Client: The target is the aspartate/homoserine dehydrogenase NAD-binding domain-containing protein from Meloidogyne, and the binder is a 77-residue minibinder.
Target sequence: MVTSTENPSEEEEIFTNSFKIQQQNNQKRIGIIGFGRLGQFLKIELSKSPEFLLQKIWNRTEDSNEGVLPLSELNEENLKDIDLIIEVSHPDIIHNYANTILKHADLFIGSVTALAVEKTYNEIKAATRRQEDNHSVFIPSGALWGSRDIQKMADFGVLKVKLI
Starting binder: SLADLLKKLNDIRDRAKKALGDGDDKAIAVADPAFAYLLAKAKNPDDPKPILTIEYDKDGKIVKVTDADGNSFEAPR

Predicted structure:
């Protein structure tokens, strides 16, 4: 959208509106599922970076004082404003919600053991390969798993961790 | 740049260790990849080449990052 490097001027309000729209579209809208110690850390760290906008936090137990929603609010209406879900809660979140999430947002799976369940793995694989409403899955790989896990890493985007 | 990314990740990792303490190694192990992914996507939302490898030394410092094309930056020792 923004096509100009022009200096500020009276035209700035017109370009500022276009720039604000483009800047808003480039800002990644983040949802967190899980509000344990890591979820709380993510909330703090995301606030330090203007590239991200933390839109919503869900947890198995709500926390109105922190603006943390119950899982009953993890639905399509609330996911429409989300570009990326960071899941740092529990494998059951992935079993129960990953397909719905992937209709609306990319998904970082923290609870990677959920992918050991064949039904869940196949549903997520199918969801990332839809012709419409498809999104990407990313998983951390802190240690090499067996050959089955290597196949799963090839099927999804993977951030690899290597100890020296 | 990859050098800037490596520095940011180490700063975030240091803050994660302080905030999470020694008792949550699993949570710390997830934090670095999550932020590497986030920062790569923020740098270029259309970039298909996220960071694929993070390498640590024995002290837990991130010493090298490598992207999907094999480009890397290794911290000086």
């Amino acid at each position: 959208m923004v096509t100009s490097t022009e200096n500020p001027s009276e035209e700035e309000e017109i370009f500022t509106n276009s720039f604000k729209i483009q800047q808003q579209n480039n800002q990644k809208r983040i949802g967190i599922i899980g509000f344990g110690r890591l979820g709380q850390f993510l909330k703090i760290e995301l606030s330090k970076s203007p590239e991200f906008l933390l839109q919503k936090i869900w947890n198995r137990t709500e926390d109105s004082n922190e603006g943390v929603l119950p899982l009953s609010e993890l639905n399509e209406e609330n996911l429409k404003d989300i570009d990326l879900i960071i899941e740092v809660s529990h494998p059951d979140i992935i079993h129960n919600y990953a397909n719905t999430i992937l209709k609306h947002a990319d998904l970082f799976i923290g609870s990677v053991t959920a992918l050991a369940v064949e039904k869940t793995y196949n549903e997520i694989k199918a969801a990332t390969r839809r012709q419409e409403d498809n999104h990407s899955v990313f998983i951390p790989s802190g240690a090499l798993w067996g050959s089955r896990d290597i196949q799963k890493m090839a099927d999804f985007g993977v951030l690899k961790v290597k100890l020296i | 740049s990859l050098a800037d990314l490596l520095k940011k990740l180490n700063d975030i990792r240091d803050r994660a260790k302080k905030a999470l303490g020694d008792g949550d190694d699993k949570a710390i192990a997830v934090a670095d990849p999550a932020f590497a992914y986030l920062l790569a996507k923020a740098k270029n939302p259309d970039d298909p080449k996220p960071i694929l490898t993070i390498e640590y030394d024995k002290d837990g410092k991130i010493v090298k990052v490598t992207d999907a094309d094999g480009n890397s930056f290794e911290a000086p020792r």
Structures and binding outcomes alike are computed from modelled complexes; nothing here is measured.

Client: Trial 1 is L20F/L39V/I51E. Classify its predicted effect on affinity: enhancing, neutral or detrimental?

Consultant: Detrimental, so the start remains the running best. In the binder's first helix, L20 packs against the target's R37 and L38, and its backbone hydrogen-bonds to R37. L39, in the second helix, packs on the target's F52, while loop residue I51 only grazes V158 and L159. The variant has no reliable modelled pose, so its new contacts can't be read. One plausible factor is the charge that E51 brings near greasy target residues.

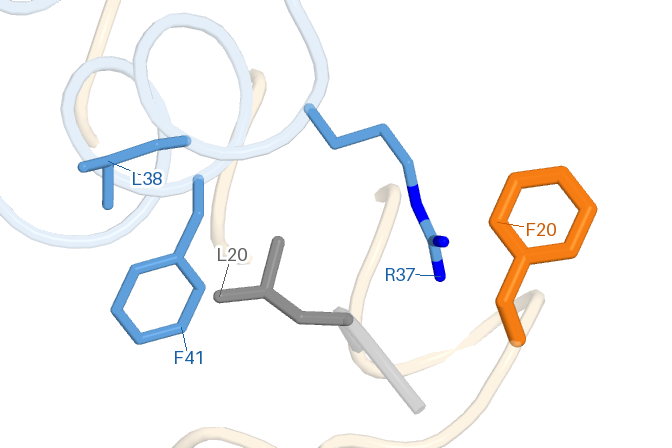
L20F laid onto the earlier pose, near target R37, L38 and F41; old side chain gray, new one orange, target blue. Here and below, any dashes link polar atoms that lie close in one sampled model; the text counts only contacts that most of the models share.

Client: Trial 2, A19P/L52F. True or false: the swaps make a weaker binder, by prediction?

Consultant: True, it is predicted weaker, and the start stays in place. Binder A19 sits in helix 1, packing on the target's F41 while its backbone hydrogen-bonds to R37. L52, in a loop, pairs backbone to backbone with the target's K160. The model doesn't settle on a pose for the variant. Proline tends to disrupt helices, which may matter at 19, but the two swaps aren't separated.

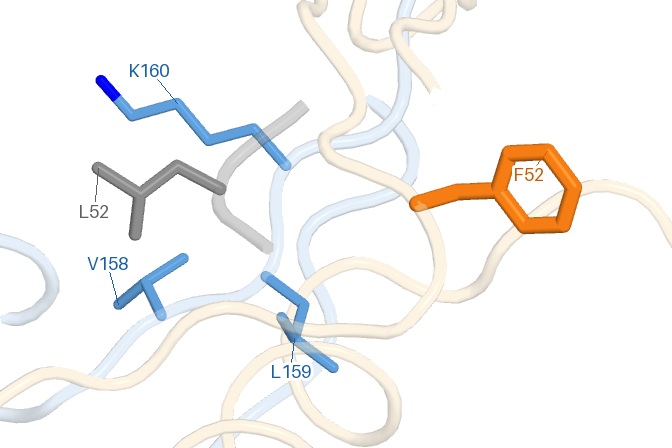
L52F laid onto the earlier pose, near target V158, L159 and K160.

Client: Trial 3, P45M/L52K. Does this pair raise predicted binding?

Consultant: It doesn't; it lowers it, and the start carries on. Binder P45 is a loop residue lightly touching the target's N26 and K28, and L52 is the backbone partner of K160. With no trustworthy pose for the variant, the likeliest hint is charge: K52 places a second positive group close to the target's K160.

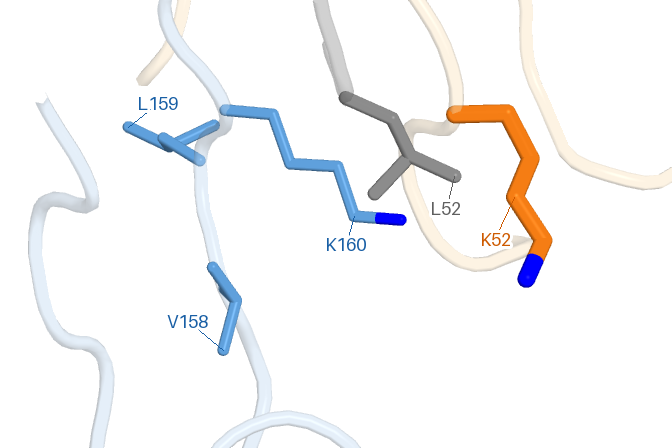
L52K laid onto the earlier pose, near target V158, L159 and K160.

Client: Trial 4, A19G/A36F/D57T. Tighter or looser predicted binding?

Consultant: Looser, so nothing is carried forward. A19 again gives up its place against the target's F41. A36, in helix 2, lightly meets L159, and D57, in a loop, lightly meets I164. The variant's contacts are too uncertain to read. Glycine makes helices more flexible and removes the methyl that faces F41, which could contribute.

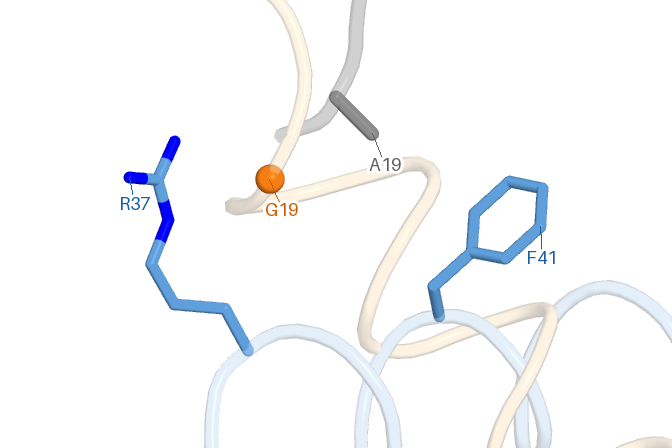
A19G laid onto the earlier pose, near target R37 and F41.

Client: Trial 5, I12V/A19V/G21A. Is predicted binding tightened or loosened?

Consultant: Loosened, by the look of it, and the start holds. Binder I12 and A19 both pack on the target's F41 from helix 1, and G21, just after that helix, brushes R37. These are small changes among nonpolar side chains, and without a dependable pose the contacts don't explain the drop. A tight fit around F41 is one possibility.

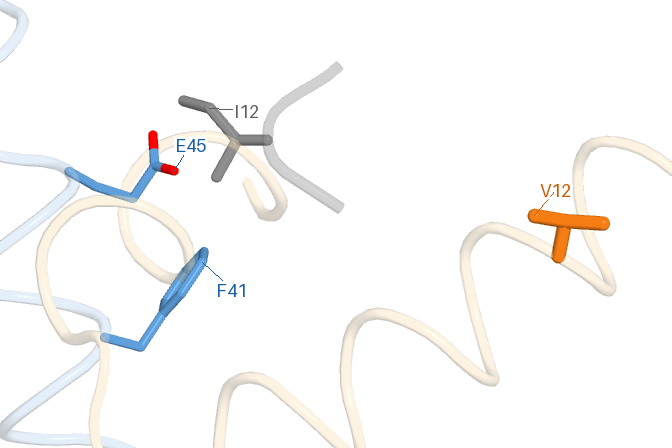
I12V laid onto the earlier pose, near target F41 and E45.

Client: Trial 6, V30W/Y37V. Does the variant still hold the target as well as before, in the predictions?

Consultant: No, it is expected to hold on less well; the start stays. Both positions are in the binder's helix 2. V30 packs on the target's L38 and F108, Y37 on L84 and F138. The swaps put a much larger side chain at 30 and remove the aromatic ring at 37. Either could disturb the packing, but the variant's pose is unclear.

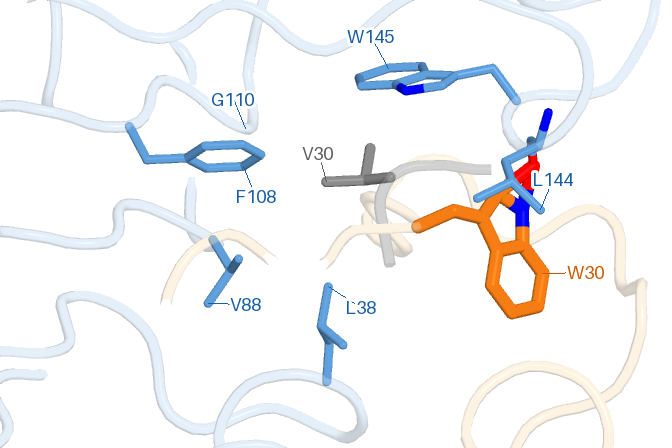
V30W near target L38, V88, F108, G110, L144 and W145.

Client: Trial 7, K26E/P33D/T53L. Enhancing, neutral or detrimental for predicted affinity?

Consultant: Enhancing, by a large margin, and all three swaps enter the running best. In helix 2, P33 packs on the target's F108 and P140. D33 keeps both, adds L159, and its side chain hydrogen-bonds to the backbone of S141 and G142. On the binder's strand, L53 packs on K160 and V161, which T53 only grazes. E26 lightly touches A143, where K26 has no steady contact. Elsewhere, Y37 gains F108 and K41 gains a salt bridge with D106, while A27 loses L38. The new hydrogen bonds are a likely contributor, though the swaps come as a set.

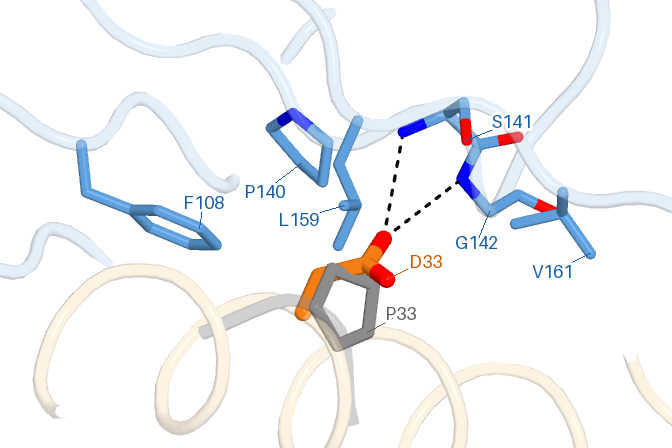
P33D near target F108, P140, S141, G142, L159 and V161.

Client: Trial 8, I12M/F35R/E55I. True or false: this is predicted to be a weaker binder?

Consultant: True, and much weaker, so the trial 7 design remains. I12 packs on the target's F41. F35, in helix 2, packs on L42, E45 and L46, and E55, on the strand, packs on K162. No clear pose emerges for the variant. R35 would bring a charge to a largely greasy patch, and I55 gives up a negative charge beside a lysine; either may hurt.

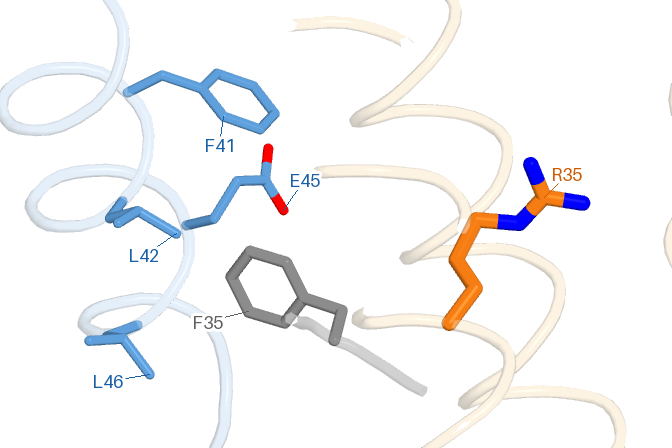
F35R laid onto the earlier pose, near target F41, L42, E45 and L46.

Client: Trial 9, I12D/P45D/L52I. Does it raise predicted binding?

Consultant: It doesn't; it lowers it sharply, and the running best is unchanged. D12 loses I12's packing on the target's F41 and sits near E45, where two negative charges probably repel. D45 loses a light touch on K28, and I52 trades light contacts with V158, L159 and K160 for V161, K162 and L163. The whole pose shifts: F35 swaps L46 for F41, L38 gains L46, A31 loses F41, and K8 loses its salt bridge with E51.

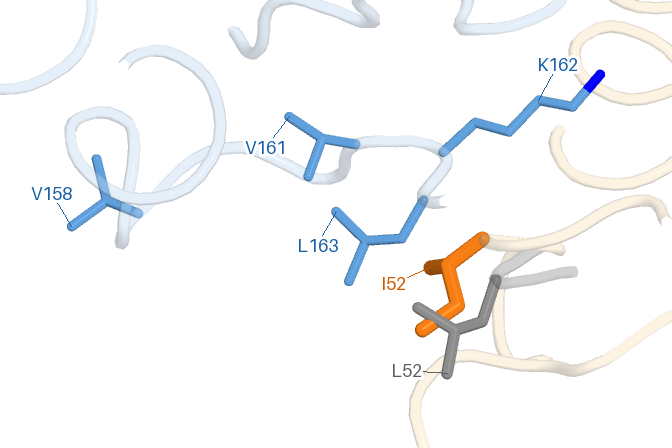
L52I near target V158, V161, K162 and L163.

Client: Trial 10, Y37W/K49L/D57W. Tighter or looser, as predicted?

Consultant: Looser, and by a lot; the trial 7 design still leads. Binder Y37 packs on the target's L84, F108 and F138. Loop residues K49 and D57 make only light contacts, with G157 and with L163 and I164. The variant can't be placed with confidence. Tryptophan is aromatic too, so its extra bulk at 37 is one candidate cause.

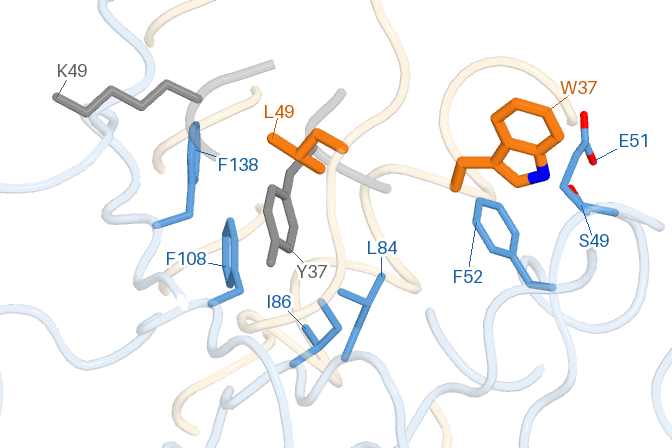
Y37W and K49L laid onto the earlier pose, near target S49, E51, F52, L84, I86, F108 and F138.

Client: Trial 11, R15H/E26D/L52F. Is predicted binding tightened or loosened?

Consultant: Loosened, it seems, so these swaps are dropped. Helix 1's R15 forms a salt bridge with the target's E45, despite the like charge of nearby K48. H15 packs on F41 and E45 and hydrogen-bonds to E45. D26 now packs on L144, and F52 grazes S141, L159, K160 and K162. Contacts are gained overall, so the result is only partly explained; histidine is mostly uncharged, so its pairing with E45 may be weaker.

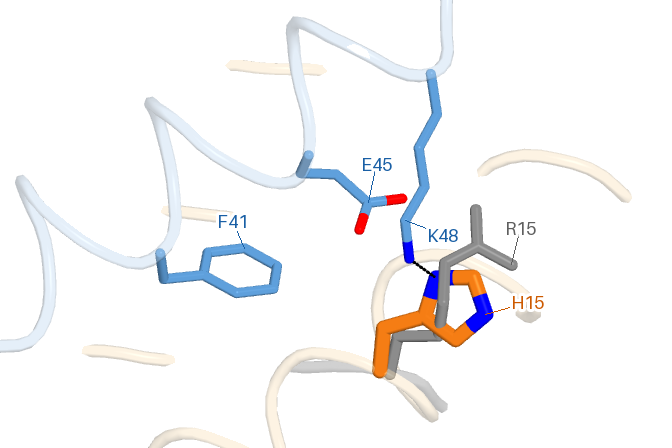
R15H near target F41, E45 and K48.

Client: Trial 12, A19S/L20V/V30A. Does the variant hold the target as well as before, by prediction?

Consultant: No, it is predicted to hold far less well, and the running best stands. A19 packs on the target's F41, L20 on R37 and L38, and V30 on L38 and F108. The variant's pose is unresolved. V20 and A30 are both smaller than what they replace, so lost greasy surface is a reasonable guess.

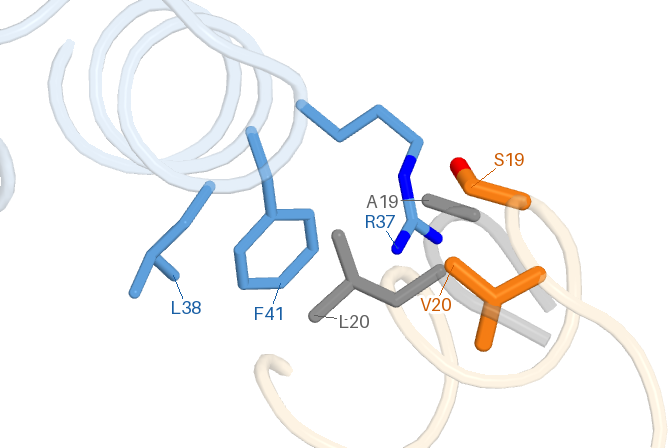
L20V and A19S laid onto the earlier pose, near target R37, L38 and F41.

Client: Trial 13, I12L/D33E/Y56F. Enhancing, neutral or detrimental to predicted affinity?

Consultant: Detrimental, strongly, so D33 stays. E33 still hydrogen-bonds to the backbone of the target's S141 and G142, and adds a bond to S141 itself, but it no longer packs on F108 or L159. L12 keeps F41 and adds E45, and F56 keeps the contacts of Y56, including its backbone pairing with K162 and I164. The longer acid may sit less snugly, yet the contacts don't account for so large a fall.

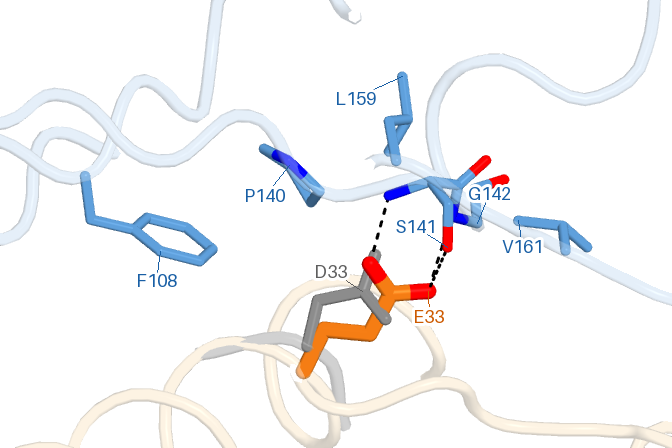
D33E near target F108, P140, S141, G142, L159 and V161.

Client: Trial 14, D25E/V30T/I51Y. True or false: it is predicted to bind more weakly?

Consultant: False; it is predicted to bind more strongly, and it becomes the running best. T30 keeps V30's packing on the target's L38 and F108. Y51 lightly touches F138 and V158, where I51 touches F138 and L159. Position 25 has no steady contact either way, and L38 of the binder loses I30. Nothing in these contacts clearly explains the gain.

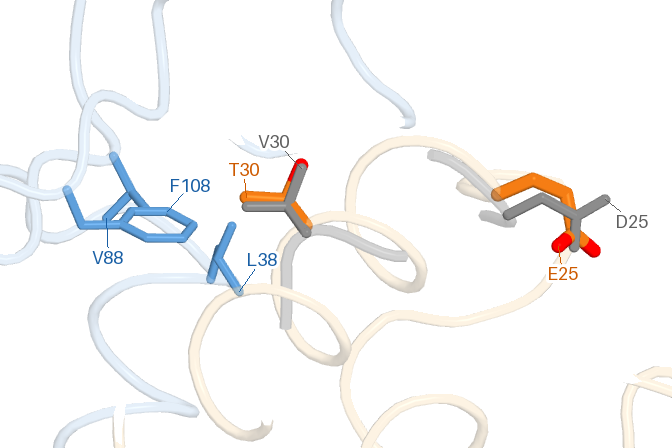
V30T and D25E near target L38, V88 and F108.

Client: Trial 15, F35M/K41A. Does it raise predicted binding?

Consultant: It does, and both swaps are carried forward. M35 keeps the target's L42 and E45 and exchanges L46 for F52. A41 gives up K41's salt bridge with D106 for light touches on K28 and L84. Around them, I12 gains E45, and the binder's L38 gains I30 and L46, while R15 loses its packing on E45. Methionine is flexible and nonpolar, which may suit this greasy patch; the pair isn't separated.

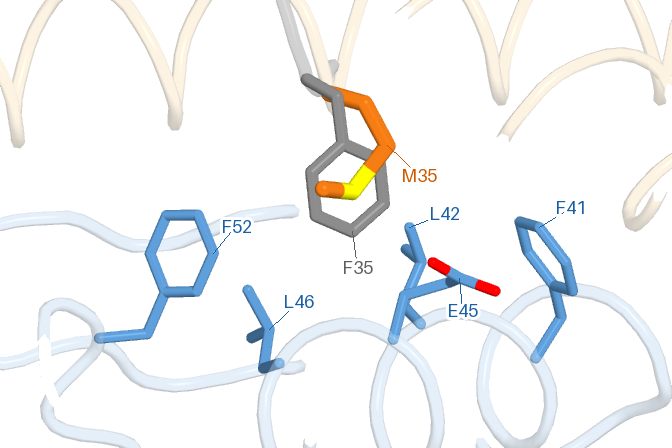
F35M near target F41, L42, E45, L46 and F52.

Client: Trial 16, D33F/Y37K/P45E. Tighter or looser predicted binding?

Consultant: Looser, by a wide margin, so the trial 15 design stays. F33 still packs on the target's F108 and P140 but can't make D33's hydrogen bonds to S141 and G142. K37 loses I86 and F108, keeps F138 and reaches L84. E45 drops its light contacts with N26 and K28. The pose moves, with L38 gaining L84 and Y51 losing F138. The lost hydrogen bonds and a charge in a greasy pocket are both plausible causes.

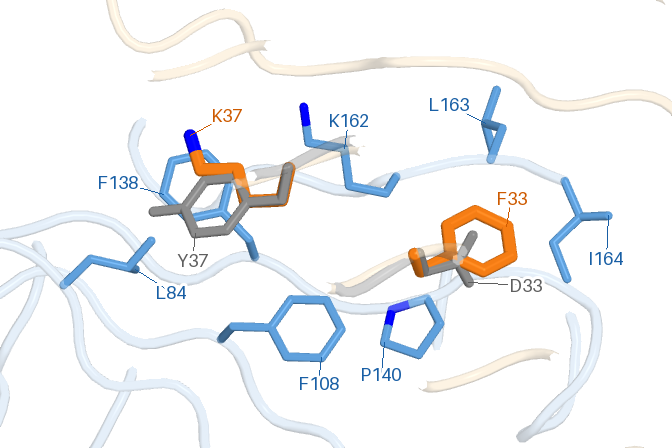
D33F and Y37K near target L84, F108, F138, P140, K162, L163 and I164.

Client: Trial 17, A42S/D47E/A68F. Is binding tightened or loosened, on prediction?

Consultant: Loosened, and heavily, so no swap is kept. S42, in helix 2, packs on the target's E51 and F52 just as A42 does. E47 loses a faint touch on K28, and position 68 has no steady contact before or after. I12 loses E45 and Y51 loses F138. These modest changes don't explain the size of the drop.

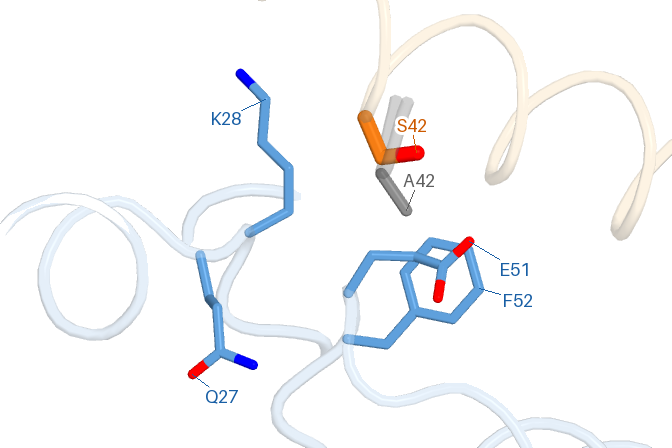
A42S near target Q27, K28, E51 and F52.

Client: Trial 18, A16N/D33S/D47W. Does it hold the target as well as the running best, in the predictions?

Consultant: No, it is predicted to hold on much less well. A16 packs on the target's F41 from helix 1, D33 bonds to the backbone of S141 and G142, and D47 lightly touches K28. The variant's pose is too uncertain to compare. N16 would put a polar group against F41, and S33 is shorter and uncharged; either could matter.

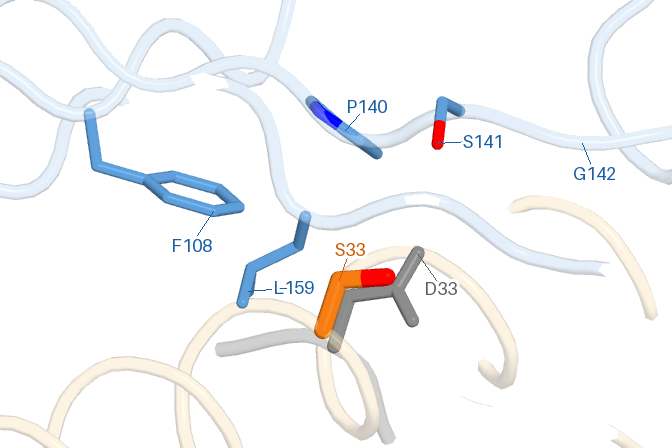
D33S near target F108, P140, S141, G142 and L159.

Client: Which design is the overall best, and what does this target want from a binder?

Consultant: The trial 15 design is, predicted to bind far more strongly than the start.
Final binder: SLADLLKKLNDIRDRAKKALGDGDEEAIATADDAMAYLLAAAKNPDDPKPYLLIEYDKDGKIVKVTDADGNSFEAPR

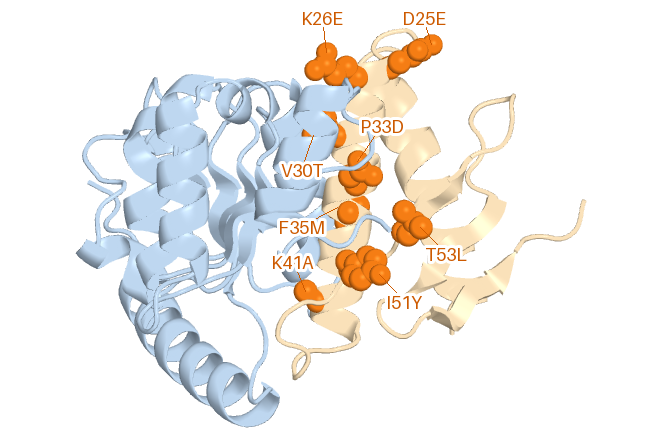
The whole final complex, target pale blue and binder pale orange, with side chains that differ from the start as orange spheres.

Consultant: The predictions favor two helices laid against a greasy surface. On helix 1, I12, A16 and A19 meet the target's F41, and L20 meets R37 and L38. Keep these nonpolar and close to their present size, since every set that changes them scores lower in prediction. R15 suits the negative E45.

On helix 2, position 33 favors aspartate, which packs on F108 and P140 and bonds to the backbone of S141 and G142; sets with E, F or S there all fall. Position 37 favors tyrosine against I86, F108 and F138, as sets with V, W or K fall too. Position 35 wants a nonpolar side chain, with methionine in the best design, and 30 a mid-sized one, valine or threonine. L38, never varied, packs on I30, L46, F52 and I86, while L39 and A42 cover F52.

Avoid charge in the greasy patches, a negative group near E45, and swaps at loop residue L52, where F, K and I appear only in weaker sets. Because swaps always come in groups, each lesson is a leaning, not proof.